Mutants of a helical minibinder against FabZ

The starting design was a 70-residue, three-helix minibinder modelled against the 3-hydroxyacyl-[acyl-carrier-protein] dehydratase FabZ from a Vulcanimicrobiota bacterium. Its first two helices made most of the contacts, while the third touched the target's C-terminal loop. Structures and binding outcomes alike came from computed predictions, not measurements.

Target sequence: MDILQLMTVLPHRYPFLLIDRITSFERHKRAAGYKNLTMNEPFFQGHFPGYPLMPGVLMIEALAQLGGTIILGPDDFRRRTALLTGIDKAKFRRPVVPGDRLDMETELIRRRSGMGWVSAEAKVEGKLACTAELMFSVGAVADFVWDASVLHS

Starting design: GRPLTPRQRAIVRRGELLAEASLRAEGVPGVRVFAEILRRLVRRTRNEERRFAYEQALRSTELLAREASQ

Predicted structure:
Amino acid sequence: MDILQLMTVLPHRYPFLLIDRITSFERHKRAAGYKNLTMNEPFFQGHFPGYPLMPGVLMIEALAQLGGTIILGPDDFRRRTALLTGIDKAKFRRPVVPGDRLDMETELIRRRSGMGWVSAEAKVEGKLACTAELMFSVGAVADFVWDASVLHS
Amino acid sequence: GRPLTPRQRAIVRRGELLAEASLRAEGVPGVRVFAEILRRLVRRTRNEERRFAYEQALRSTELLAREASQ
Repeated sequence: MDILQLMTVLPHRYPFLLIDRITSFERHKRAAGYKNLTMNEPFFQGHFPGYPLMPGVLMIEALAQLGGTIILGPDDFRRRTALLTGIDKAKFRRPVVPGDRLDMETELIRRRSGMGWVSAEAKVEGKLACTAELMFSVGAVADFVWDASVLHS
Repeated sequence: GRPLTPRQRAIVRRGELLAEASLRAEGVPGVRVFAEILRRLVRRTRNEERRFAYEQALRSTELLAREASQ
């Protein structure tokens, strides 16, 4: 799933679309994808001068975007959204810098009554950078996500 | 203030979850980074309804950073 296909299933846009490609997808089971980090990422401006580091909060946001895709069915993308309702056990194991590829995997570990629990991990060169457990519920309106599309007007 | 719409509440709630996770994982410095990201969103968002939601998420994040610094 390339970026053009991703833009049909995720509402996020620059600078908050944090997935470049989905490489594996099994609805209601698991998804894998990645983001390339370049020196031109807007969040490296000021984080930190002379010492660029990806903010941990954006690693979690990237995992949440990926994890949200496995909660929804094909028809759900048009009428529903995965609402993030919990973040648990977030850990940052190593820094992520320009030149890295952030490889992400999410797996649905439990689903009950419109709720989903997702195990999430991100790696650089096969080593853990971030892990978290994410909880989602299915909402009725697709407009519930963060959208920075106005930054392009 | 005025009541938030369901859309606005979802934006604010996601911001609160991200800020709380940032505090646990990276401490006050992590929360301050997230606050700066939110300030940029507020400054650049022209849609009033969405901007107000980002402002509420920012205020909540700033309060969290302040309380955690004490």

Helix 1 lay along the target's strand from Leu84 to Ile87 and reached Val57, Ile60 and Glu61 in a neighbouring helix. Helix 2 covered the target's Phe16, His47, Pro55 and Leu58, and both helices met its Trp146. All mutations were in the binder, each made on the best design so far and compared with it.

The first mutant, I37S, replaced a helix 2 isoleucine that packed against the target's Phe16 and Leu58. Predicted affinity was lower, and the mutant could not be placed on the target with confidence. A small, polar serine probably left this hydrophobic patch poorly covered.

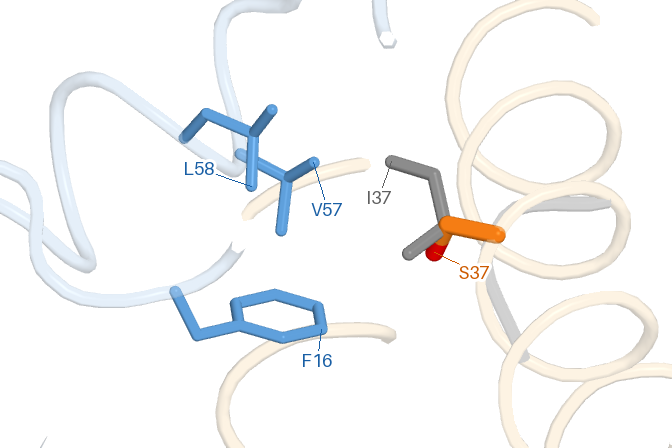
I37S overlaid on the earlier pose, with the old side chain in gray, the new one in orange and the target's Phe16, Val57 and Leu58 in blue. Each close-up shows one of several predicted models, with close polar atoms joined by dashes; the text follows the consensus of the predictions, so the two can differ.

In helix 1, R14D removed an arginine that formed a salt bridge with the target's Glu61 and lay against its Leu84 and Trp146. The modelled interaction got weaker, and no reliable pose emerged. Aspartate is much shorter and would likely be repelled by Glu61.

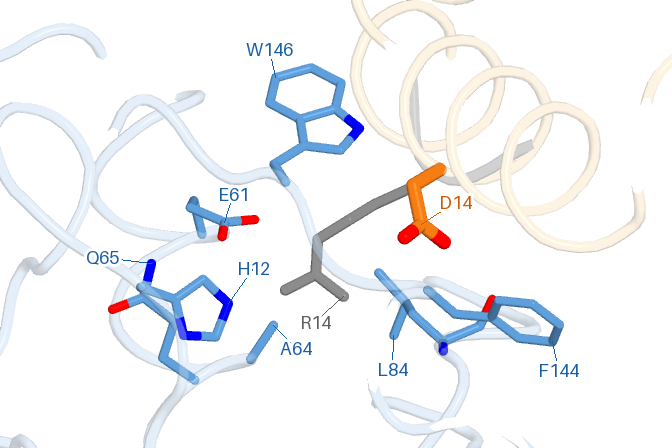
R14D overlaid on the earlier pose, near the target's Glu61, Leu84 and Trp146.

L17S changed the helix 1 leucine that rested on the target's Leu84, Thr85, Gly86 and Ile87. The modelled interface deteriorated, leaving the binder's position uncertain. Serine presumably had too little nonpolar surface to cover that stretch of strand.

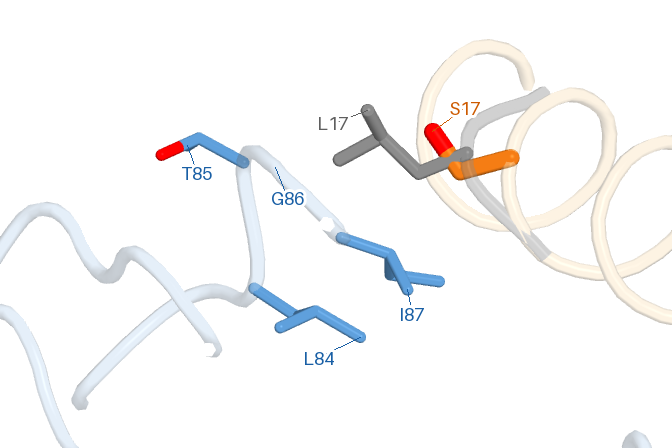
L17S beside the target's strand from Leu84 to Ile87.

Arg50, in the binder's helix 3, only grazed the target's Asp147 and Val150. With R50L, predicted affinity was much higher, and this mutant became the best design so far. Leu50 made no consistent contact with the target, and the binder's Arg40 lost its hydrogen bond to the backbone of target Pro42, so the contacts did not explain the gain.

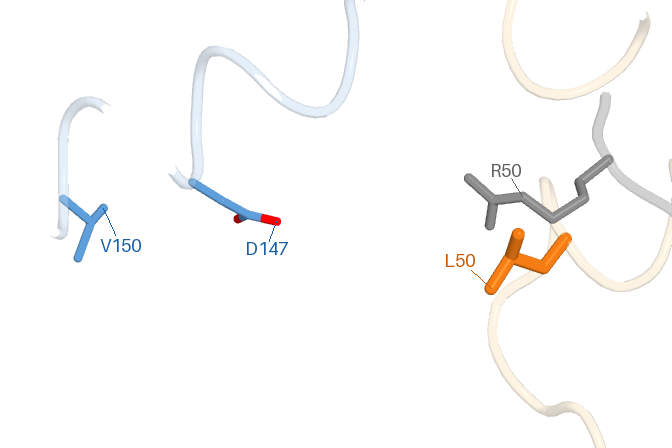
R50L with the target's Asp147 and Val150.

E26R reversed the charge of a helix 1 glutamate that lay against the target's Phe92. The modelled interaction became far weaker, with no dependable pose. The longer, positive side chain may have fitted poorly there, though the cause remained unclear.

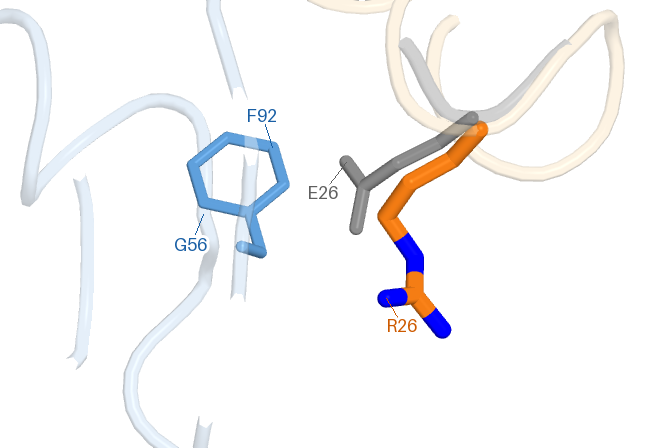
E26R overlaid on the earlier pose, near the target's Gly56 and Phe92.

R14E put glutamate in place of the arginine that paired with the target's Glu61 and touched its Leu84. Predicted affinity was much lower, and the binding mode was uncertain. As with aspartate, a salt bridge had probably been exchanged for repulsion between two acids.

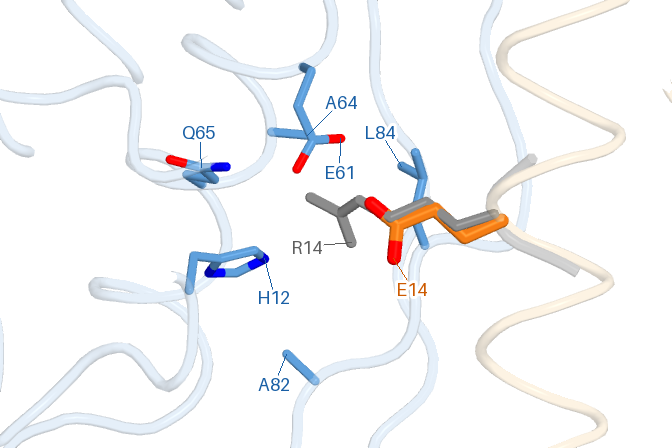
R14E among the target's His12, Glu61, Gln65 and Leu84.

R7A shortened an arginine early in helix 1 that by then only brushed the target's Asp143. The modelled interface improved, and the mutation was carried forward alongside R50L. Ala7 and the binder's Ile11 both packed against target Phe144, while the binder's Arg40 regained its bond to the Pro42 backbone and its Arg44 reached target Pro15. Removing a long, flexible side chain may have let the helix settle against the aromatic ring.

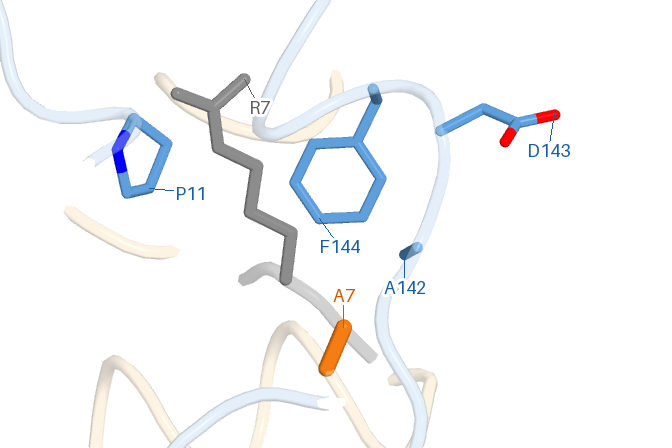
R7A beside the target's Asp143 and Phe144.

G30Q added a side chain at a helix 2 glycine that had no lasting contact with the target. The modelled interaction got much weaker. Yet Gln30 hydrogen-bonded to target His47, the binder's Ile11 and Leu50 gained contact with target Trp146, and its Ala25 reached target Ala90. These additions did not account for the loss; the site may have needed glycine's small size or backbone freedom.

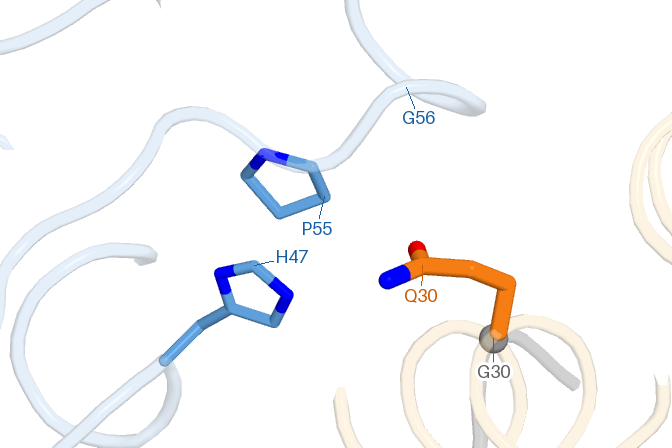
G30Q near the target's His47, Pro55 and Gly56.

L41W enlarged the helix 2 leucine that sat on the target's Pro15 and Phe16. Predicted affinity was about the same, and leucine was kept. Trp41 touched Phe16 and target Leu58 but not Pro15, and the binder's Arg40 lost a hydrogen bond to target Gln45. The larger ring apparently traded one set of contacts for another.

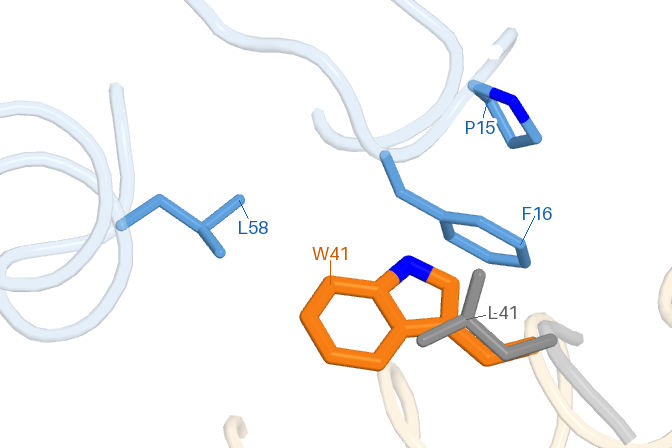
L41W with the target's Pro15, Phe16 and Leu58.

With R14Y, an aromatic residue replaced the arginine that met the target's Glu61 and Leu84. The modelled interface deteriorated sharply, and no trustworthy pose was found. Tyrosine could not form the salt bridge, and its rigid ring was probably a poor match for the space.

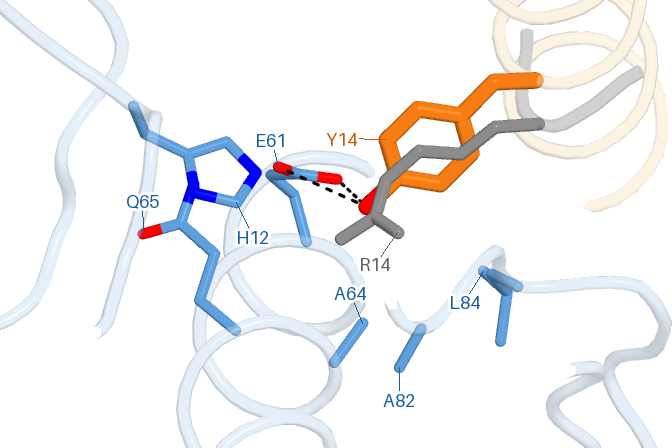
R14Y among the target's Glu61, Ala64, Gln65 and Leu84.

The binder's Arg40, in helix 2, hydrogen-bonded to the backbone of target Pro42 and Gln45, and also bonded to and packed against the Gln45 side chain. R40G left the modelled interaction essentially unchanged and was not adopted. Gly40 had no stable contact with the target, which suggested that those bonds were worth little, perhaps because water could satisfy the same groups.

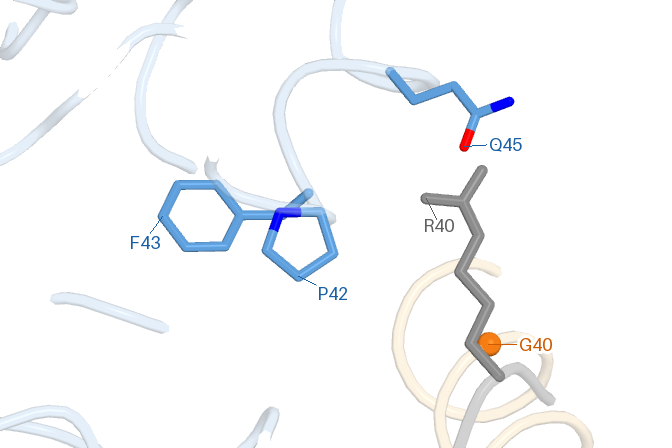
R40G near the target's Pro42, Phe43 and Gln45.

L18D introduced an acid where a helix 1 leucine nestled among the target's Val57, Ile60, Glu61 and Ile87. Predicted affinity was far lower, and the binder had no well-defined placement. Burying a charge among nonpolar side chains, next to another acid, was likely costly.

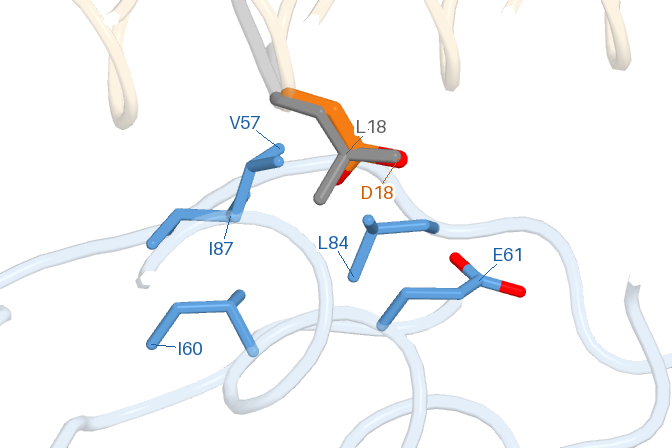
L18D overlaid on the earlier pose, among the target's Val57, Ile60, Glu61 and Ile87.

R14K substituted lysine for the arginine contacting the target's Glu61 and Leu84. The modelled interaction was much weaker. Lys14 kept both contacts, and the binder's Glu26 gained a hydrogen bond to the backbone of target Gly56. However, the binder's Leu17 lost target Ile87, and its Leu18 lost Ile60 and Glu61. Positive charge alone seemed insufficient: arginine's reach and flat guanidinium group may have held helix 1 where its leucines packed well.

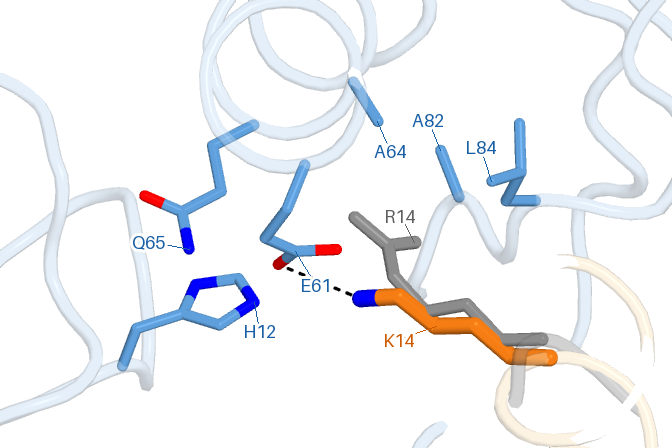
R14K among the target's His12, Glu61, Gln65 and Leu84.

A25L lengthened a helix 1 alanine that touched the target's Phe92. The modelled interface neither improved nor deteriorated appreciably, so alanine stayed. Leu25 reached target Ala90 as well as Phe92, suggesting that this site had spare room but little to gain from filling it.

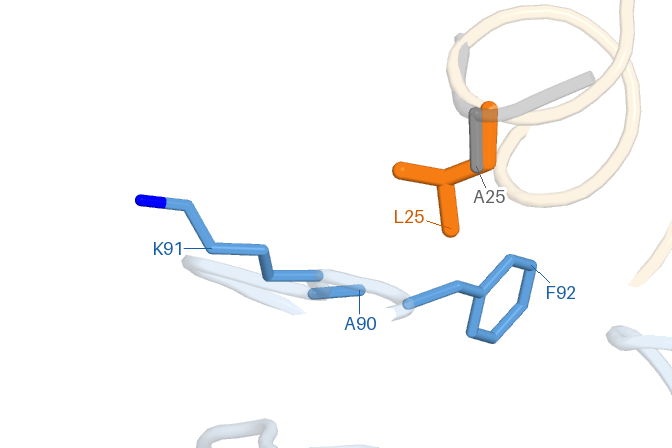
A25L beside the target's Ala90, Lys91 and Phe92.

Ser22, in the binder's helix 1, made only glancing contact with the target's Val57. Predicted affinity was higher with S22V, which joined R7A and R50L in the best design so far. Val22 packed against Val57, and the binder's Ile11, Arg14 and Leu50 all gained contact with target Trp146, although its Arg40 lost the bond to the Pro42 backbone. A compact nonpolar side chain probably suited Val57 better than a hydroxyl did.

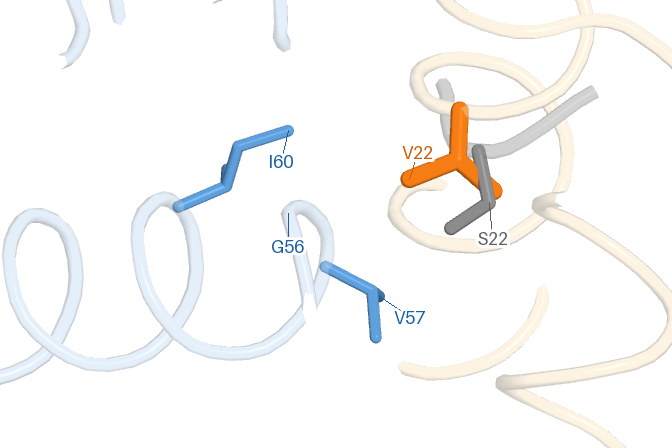
S22V with the target's Gly56, Val57 and Ile60.

V22L then enlarged the valine that rested on the target's Val57. The modelled interface deteriorated greatly. Leu22 touched both Val57 and target Phe92, but further back along the helix the binder's Ala7 and Ile11 lost target Phe144, and Ile11 also lost Trp146. The extra bulk may have levered helix 1 away from these aromatic residues.

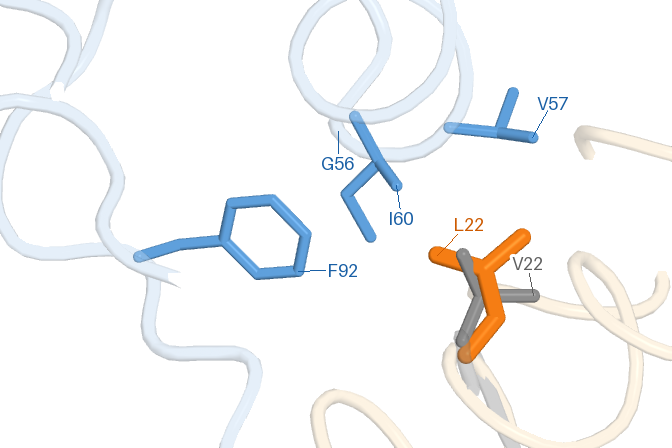
V22L among the target's Val57, Ile60 and Phe92.

R46Y altered an arginine that lay on the target's Val150, in the loop after the binder's helix 2. The modelled interaction got weaker. Tyr46 scarcely reached Val150, and the binder's Leu50 lost target Trp146. The stiff ring may have followed the target's loop less well than a flexible arginine.

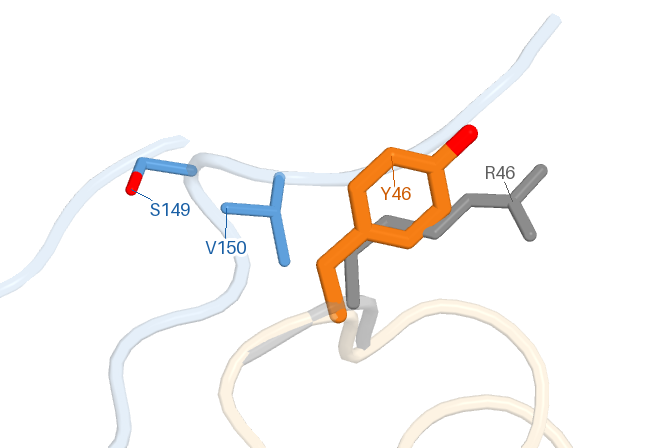
R46Y beside the target's Ser149 and Val150.

L17I swapped the leucine lying along the target's Leu84 to Ile87 for its isomer. Predicted affinity was lower. Ile17 touched the same strand residues, but the binder's Arg14 lost target Trp146 and its Leu50 lost target Phe144. Branching next to the backbone may have shifted the helix, so shape seemed to matter here along with hydrophobicity.

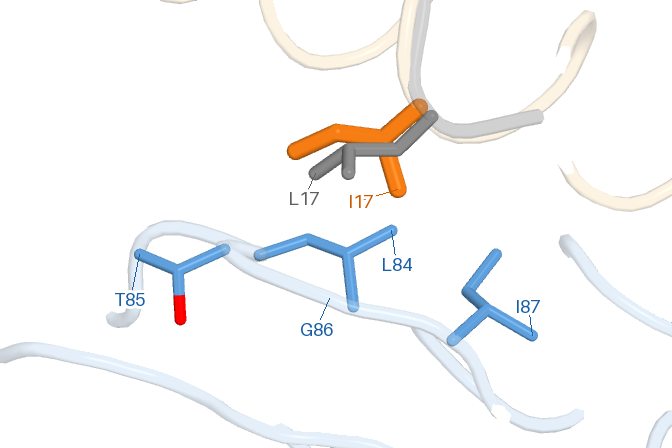
L17I against the target's Leu84, Thr85, Gly86 and Ile87.

The best design overall carried R7A, S22V and R50L. Its interface was modelled with confidence, and its predicted affinity was much higher than that of the starting design.

Final design: GRPLTPAQRAIVRRGELLAEAVLRAEGVPGVRVFAEILRRLVRRTRNEELRFAYEQALRSTELLAREASQ

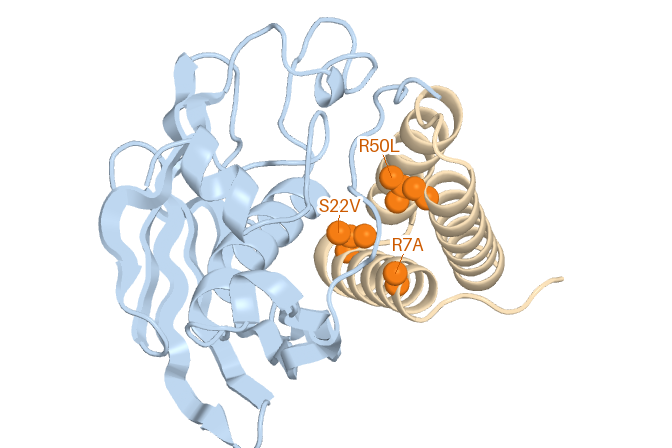
The final complex, with the target in pale blue, the binder in pale orange and the side chains that differ from the start as orange spheres.

For this target, the predictions favored a closely fitted helix 1 with a largely nonpolar face. Its key positions were Arg14 paired with target Glu61, Leu17 on the target's strand from Leu84 to Ile87, Leu18 among target Val57, Ile60 and Ile87, and a compact Val22 against Val57. In helix 2 they favored hydrophobic Ile37 near target Leu58. They also preferred alanine at binder position 7 and leucine at position 50 to arginine; in the final model these two and Ile11 packed around the target's Phe144 and Trp146. The binder's Glu26, Gly30 and Arg46 were each preferred to the single alternative tried, whereas extra bulk at positions 25 and 41, or loss of the Arg40 hydrogen bonds, made little difference.

The predictions argued against small polar or charged residues at binder positions 17, 18 and 37, and against extra bulk at 22 and 30. Even close substitutes, lysine at 14 and isoleucine at 17, lowered predicted affinity, and a new contact was no guarantee of a stronger modelled interaction.